The target is a glutaredoxin from Alphaproteobacteria, a member of a family of small thiol-disulfide exchange proteins.

Target sequence: MFVEIWGKDNCPFCDKAKALAERQGHDYTYKKLGQDFEMGFIAEEFPEARTFPQIKVNGNYCGGYTEYETLVGKL

The site combines loops with two helical stretches, and a 77-residue minibinder meets it with its first two helices.

Starting binder: NNNNISPEVKQHIRSFDDSAEKVQKYLNQGERKEAKEYFKFLEGDLDDAEDYLEAGELPREEFERMKKIVEELKRRL

Structure prediction before any mutation:
């Protein structure tokens, strides 16, 4: 499973998302606000987002940490 | 009481304060679009802070401080 995580500094759920991917053995990327992207990207790519992280799984929008955790629990 | 606040909740407070600073910065620069984008996430952070408050993990005085900041910045948008 390939997981893409868009996060920021001082973000507990971003840390949790990375930890979950690591525990599951998922290949993942982590992109950081202000380093790898700006807020304008989030507004375009994830227009309904109001929190970090934002997550794609196998190229498909998953949502935030809770949605990623739920997806993992279904497997 | 900072000693009673978990590392997770302290991190959340820092995240809120960083976002509020960004909204303030962009408003001061006349960059209203950027300010509105950050403000949307500031409101999301306040909603999460309310969850911490209801769980007894965030002091009420800290939540009220955060709420007042959101209210003030909303008036400036």

Binder helix 1 lies along the target's Lys8, Asn10, Pro12, Asp15 and Lys16, while helix 2 faces the target's Met39, Ile42 and the loop from Pro47 to Phe52. All structures and binding effects here are predicted by computation, not measured. Each mutant carries swaps in the binder and is compared with the incumbent, the best design so far.

## Mutant 1

Problem: What do F41L and D47E, both in helix 2, do to the starting design?

Solution: The pair is predicted to be very harmful. Binder Phe41 nestles among target Met39, Ile42, Ala49, Arg50, Thr51 and Phe52, whereas leucine reaches only Met39 and Phe52. Binder Glu47 preserves aspartate's salt bridge to target Arg50. Lost packing is a plausible cause, though the swaps are not separated here.

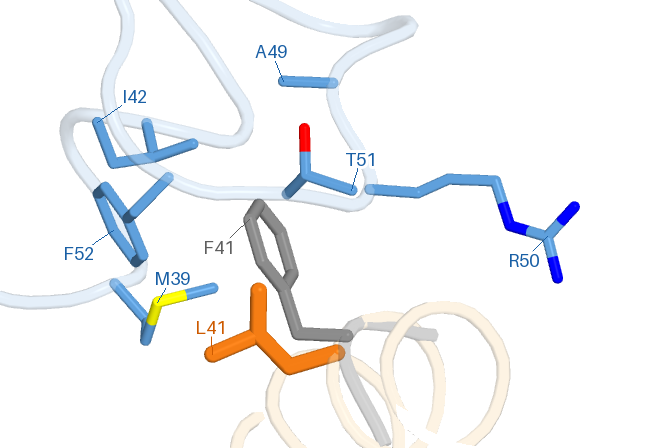
F41L, with the old side chain gray, the new one orange, and target residues including Met39, Ile42 and Phe52 blue. Here and below, any dashes link polar atoms that lie close in one sampled model; a bond that most other predictions lack is treated as absent in the text.

## Mutant 2

Problem: How does Q11G, in helix 1, fare?

Solution: It is level with the incumbent in silico and is not kept. Glycine gives up glutamine's hydrogen bond to target Asp15 and only grazes target Asn10 and Pro12. Binder His12 settles against target Pro12 and Phe13, perhaps compensating.

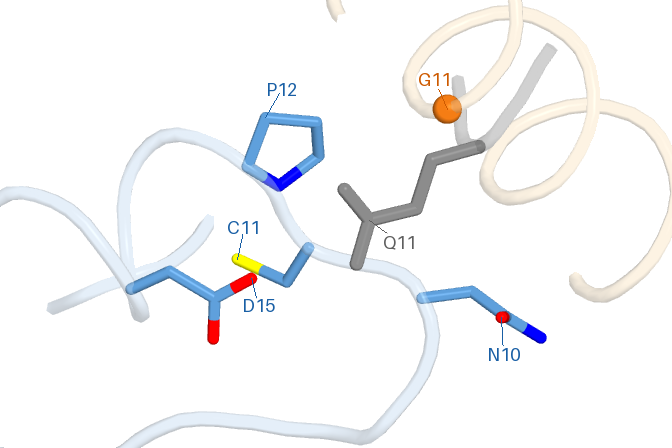
Q11G beside target Asn10, Cys11, Pro12 and Asp15.

## Mutant 3

Problem: What follows from S15Y in helix 1?

Solution: The mutant underperforms badly in silico. Binder Ser15 hydrogen-bonds to target Lys8. Tyrosine instead lies against target Lys8, Asn10 and Cys11 and bonds to the backbone of target Phe52, while binder Asp45 loses its salt bridge to Lys8. Despite its added contacts, the ring may crowd a spot suited to a small polar group.

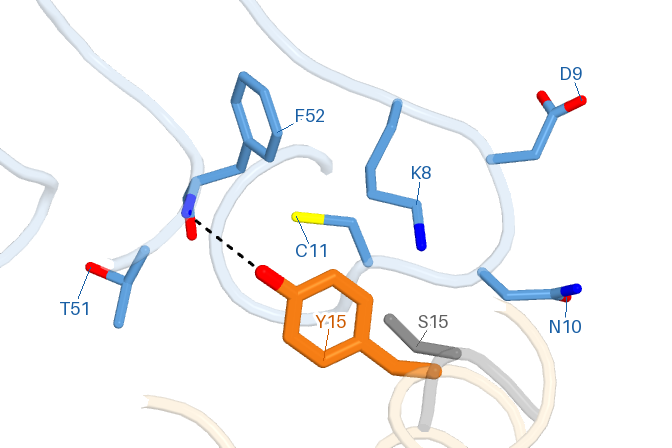
S15Y with target residues including Lys8, Asn10, Cys11 and Phe52.

## Mutant 4

Problem: How do R14P in helix 1 and E43R in helix 2 perform together?

Solution: They are predicted to be severely harmful. Beforehand, binder Arg14 hydrogen-bonds to target Asn10 and binder Glu43 brushes target Arg50; afterward, the binder cannot be placed reliably. Proline, lacking a backbone NH, may disrupt the helix, and arginine may repel Arg50, but neither effect is isolated.

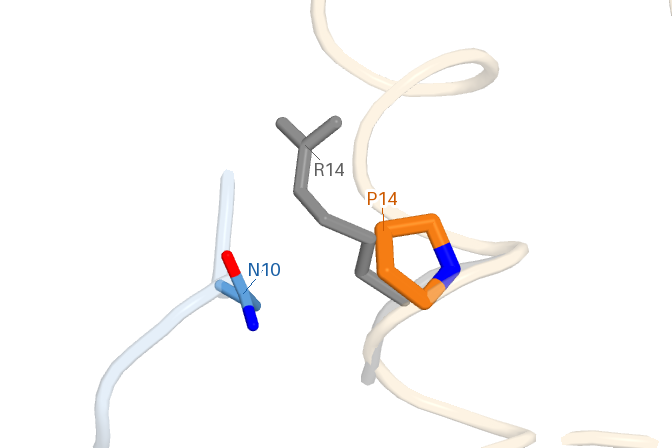
R14P near target Asn10.

## Mutant 5

Problem: What is the effect of D48R in helix 2?

Solution: This mutant outperforms the starting design in silico and becomes the incumbent. Binder Asp48 scarcely reaches target Thr51. The longer arginine rests against target Phe13 and Thr51 and hydrogen-bonds to the backbone of target Phe52. Its reach and its hydrogen-bond donors probably suit this loop.

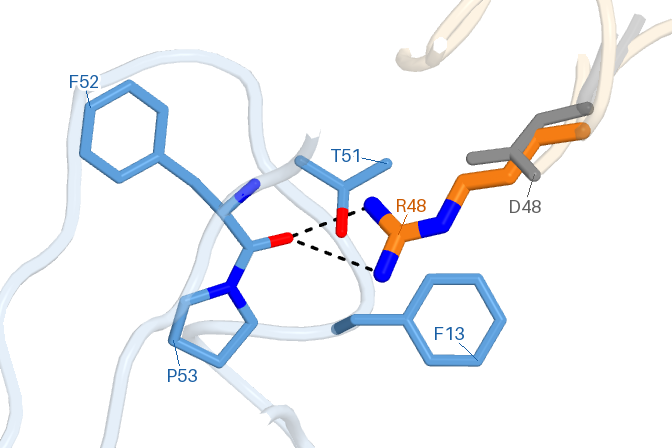
D48R with target Phe13, Thr51, Phe52 and Pro53.

## Mutant 6

Problem: What happens with R14D in helix 1 and K40V in helix 2?

Solution: The swaps are predicted to be harmless, and the incumbent stays. Binder Asp14 loses arginine's hydrogen bond to target Asn10. Binder Val40 still touches target Arg50 but cannot make lysine's bond to the backbone of target Pro47. New hydrogen bonds, from binder Glu37 to the target's Gly40 backbone and binder Arg48 to target Thr51, may offset the losses.

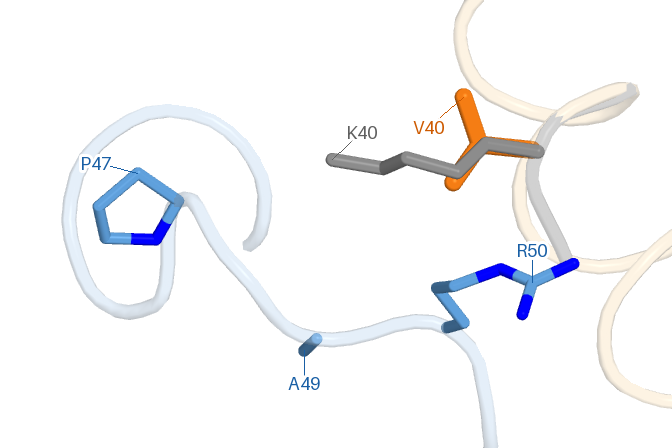
K40V beside target Pro47, Ala49 and Arg50.

## Mutant 7

Problem: How does helix 2 respond to D45W?

Solution: In silico, the mutant underperforms by a wide margin. Binder Asp45 forms a salt bridge with target Lys8, while tryptophan makes only glancing contact with target Lys8 and Phe52. A bulky, uncharged ring seems a poor neighbor for the lysine's charge.

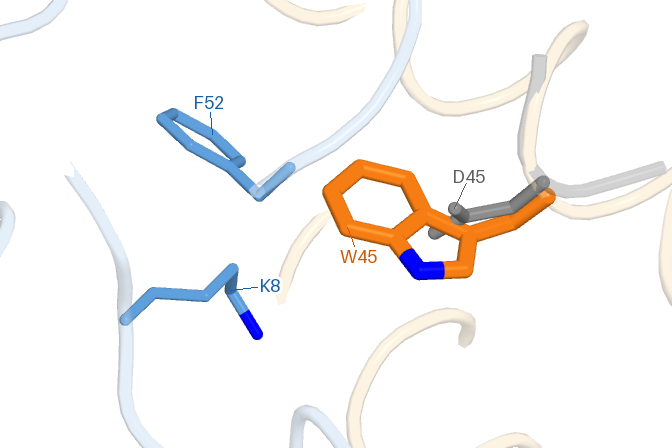
D45W near target Lys8 and Phe52.

## Mutant 8

Problem: Where does D18E, in helix 1, leave the design?

Solution: Predicted performance is essentially unchanged, so Asp18 stays in the binder. Both acids hydrogen-bond to target Asn10, suggesting that this contact tolerates an extra methylene group.

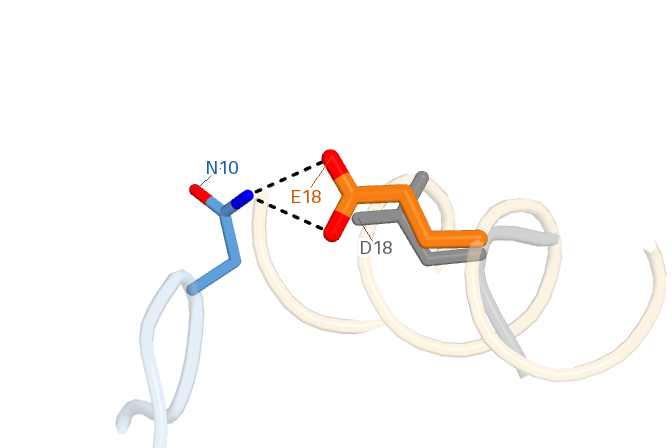
D18E beside target Asn10.

## Mutant 9

Problem: What does K67R do in helix 3?

Solution: It is predicted to be harmless and is not adopted. Neither side chain has a lasting contact with the target. Binder Gln11 picks up a hydrogen bond to target Asp15, with no evident benefit.

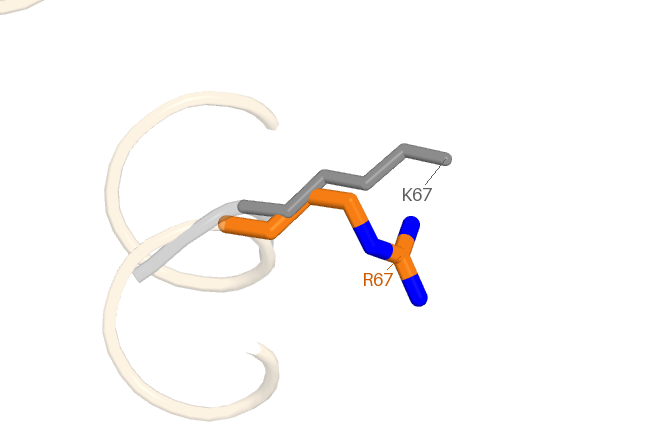
K67R, with no target residue close enough to draw.

## Mutant 10

Problem: How does D45L, in helix 2, compare with the incumbent?

Solution: It underperforms heavily in silico. Leucine drops the salt bridge to target Lys8 and finds no stable partner, although binder Ser15 gains a bond to the backbone of target Asn10. Taken with D45W, this suggests that the position disfavors hydrophobic side chains.

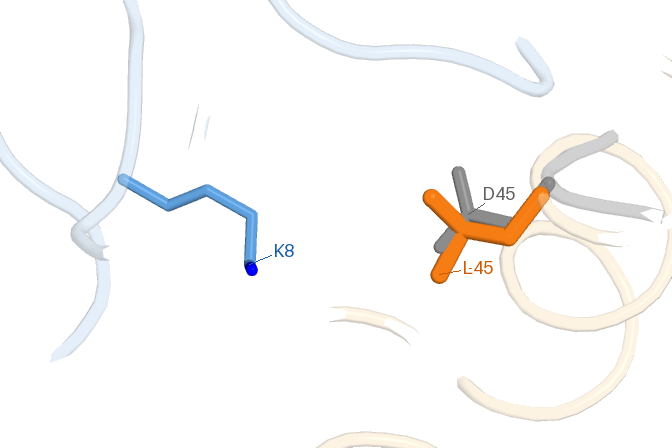
D45L near target Lys8.

## Mutant 11

Problem: What comes of F41N in helix 2?

Solution: The mutant ties with the incumbent in silico, and the binder keeps Phe41. Of the ring's packing partners, asparagine retains only target Met39 and Phe52, but it hydrogen-bonds to target Lys8 and the backbone of target Arg50. Binder Ser19 also bonds to Lys8, and binder Tyr38 reaches target Leu33. Polar contacts apparently can stand in for some of the packing.

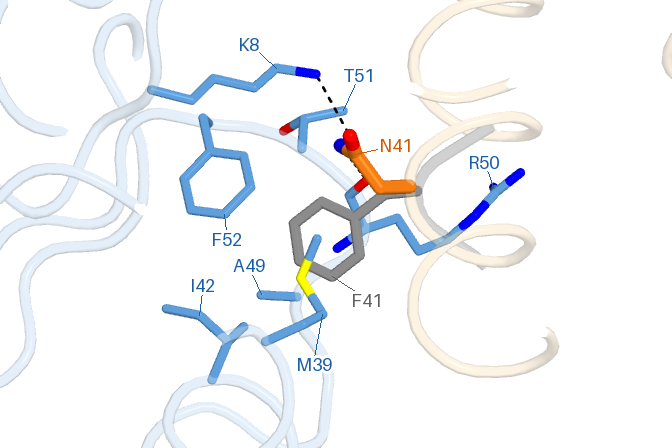
F41N among target residues including Lys8, Met39, Arg50 and Phe52.

## Mutant 12

Problem: What do E34K and Y38W, both in helix 2, do together?

Solution: The pair is predicted to be helpful, and both swaps enter the incumbent. Binder Tyr38 leans on target Met39, and the broader tryptophan covers target Leu33 as well. Binder position 34 has no persistent contact before or after, so added hydrophobic packing is the likelier cause, though it is not tested alone. The salt bridge from binder Asp45 to target Lys8 disappears, so its loss alone may not explain D45W and D45L.

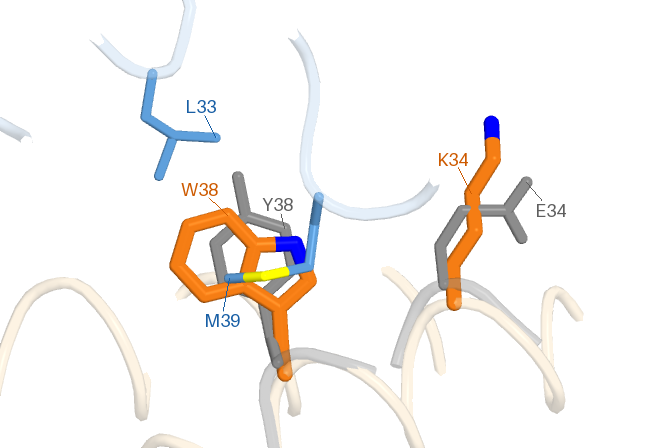
Y38W and E34K with target Leu33 and Met39.

## Mutant 13

Problem: How do K40V in helix 2 and E61S in helix 3 fare?

Solution: They make little difference in silico and are set aside. Valine again forfeits the bond to the target's Pro47 backbone while staying against target Arg50. Binder position 61 has no regular partner either way, and binder Gln11 gains a bond to target Asp15.

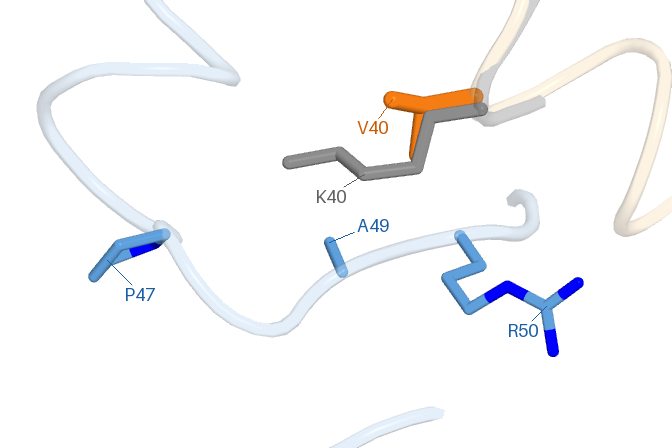
K40V with target Pro47, Ala49 and Arg50.

## Mutant 14

Problem: What results from Q11K in helix 1 with K40T in helix 2?

Solution: The combination is predicted to be harmless, leaving the incumbent in place. Binder Lys11 gains a salt bridge to target Asp15 and keeps target Asn10 and Pro12, but loses touch with Cys11. Binder Thr40, like valine, contacts target Arg50 without bonding to Pro47. An exposed salt bridge often adds little, since water competes for both charges.

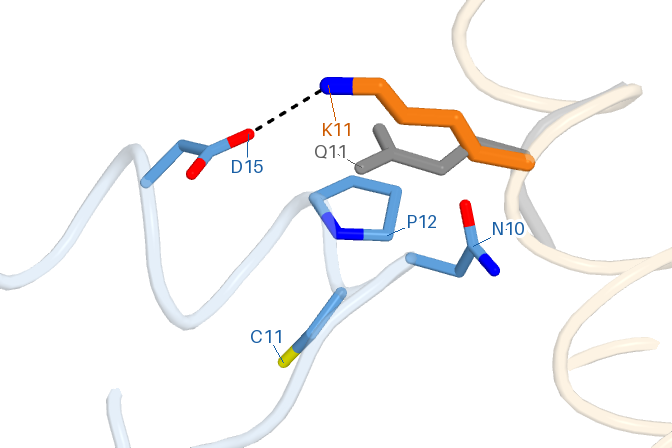
Q11K beside target Asn10, Cys11, Pro12 and Asp15.

## Mutant 15

Problem: How does Y52L, in helix 2, perform?

Solution: It outperforms the incumbent in silico and replaces it. Binder Tyr52 only skims target Pro12 and Phe13, and leucine has no sustained target contact. Binder His12 now lies against those two residues, while binder Lys40 stops packing against target Arg50. Removing the ring may let helix 1 seat better, but His12 makes the same contacts in Q11G without a net gain, so the explanation is uncertain.

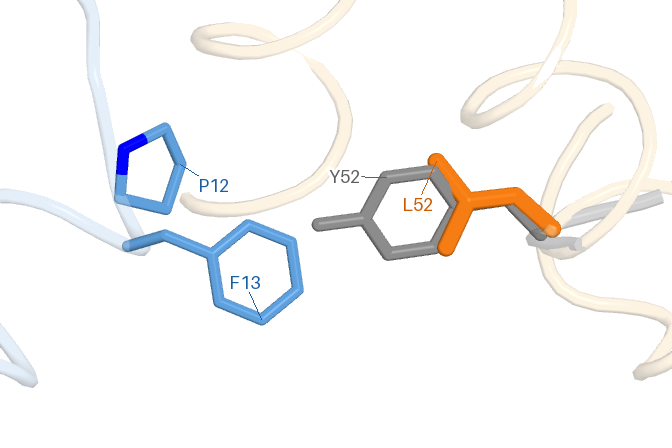
Y52L near target Pro12 and Phe13.

## Mutant 16

Problem: What does E61S, in helix 3, do alone?

Solution: The prediction is neutral, and the swap is not kept. Neither glutamate nor serine engages the target steadily here.

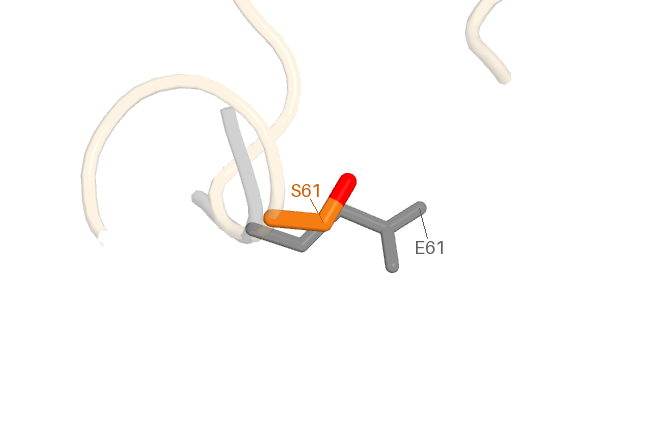
E61S, with no target residue near enough to show.

## Mutant 17

Problem: What is the effect of E37I in helix 2?

Solution: It is predicted to be harmless but does not displace the incumbent. Binder Glu37 rests on target Ala43, and isoleucine adds target Met39. Binder Trp38 and Phe41 already cover that methionine, perhaps leaving little to gain.

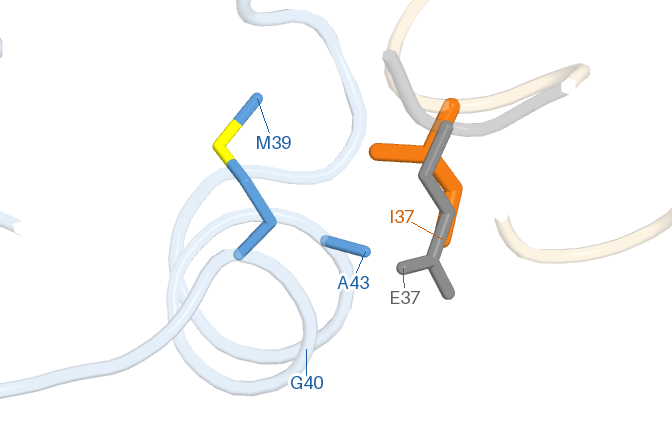
E37I beside target Met39, Gly40 and Ala43.

## Mutant 18

Problem: How does F41L, in helix 2, fare by itself?

Solution: It underperforms in silico and is dropped. Leucine touches target Lys8, Met39, Thr51 and Phe52 but loses the ring's contacts with target Ile42, Ala49 and Arg50. It offers neither phenylalanine's broad packing nor asparagine's hydrogen bonds, which may explain why it does worse than F41N did against its own incumbent.

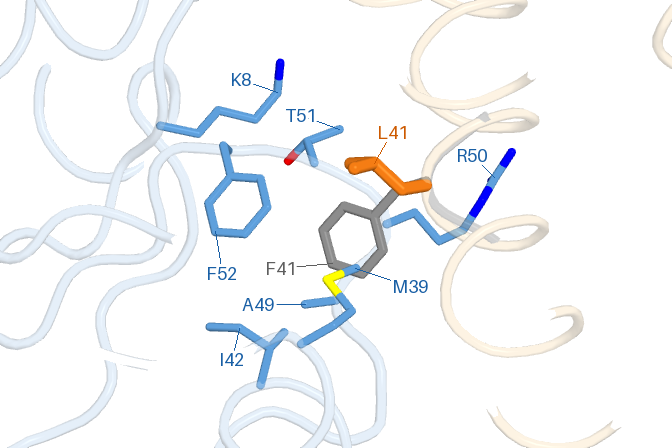
F41L among target residues including Lys8, Met39, Ile42 and Phe52.

## The resulting design

The best design is mutant 15, which carries E34K, Y38W, D48R and Y52L. It far outperforms the starting binder in silico, and its interface is predicted with confidence.

Final binder: NNNNISPEVKQHIRSFDDSAEKVQKYLNQGERKKAKEWFKFLEGDLDRAEDLLEAGELPREEFERMKKIVEELKRRL

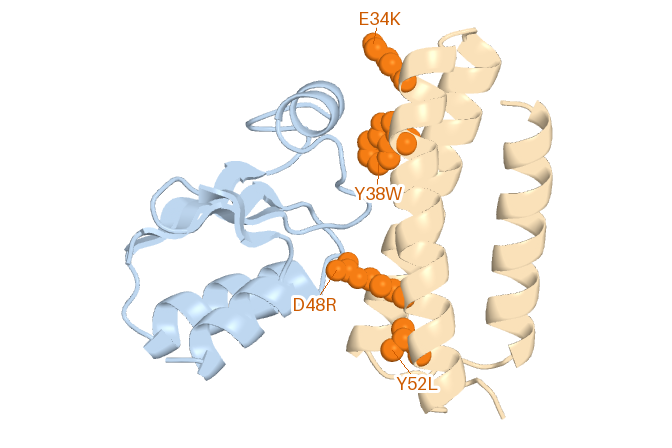
The final complex, with the target pale blue, the binder pale orange, and side chains changed from the start as orange spheres.

## What this target wants

The predictions favor large side chains on binder helix 2: Trp38, introduced alongside Lys34, over target Leu33 and Met39; Phe41 between target Met39 and the loop ending at Phe52; and Arg48 reaching target Phe13 and that loop's backbone. Binder Asp47 pairs with target Arg50. Asparagine is tolerated at binder position 41, and leucine is preferred to tyrosine at 52.

On helix 1, they favor a small polar Ser15 facing target Lys8 and accept either acid at position 18 facing target Asn10. Binder Glu8 pairs with target Lys16, and binder His12 covers target Pro12 and Phe13, though neither is varied. Binder positions 11, 37, 40, 61 and 67 tolerate the swaps tried.

The predictions argue against leucine at binder position 41, tyrosine at 15, hydrophobic replacements for Asp45, and proline at 14 combined with arginine at 43.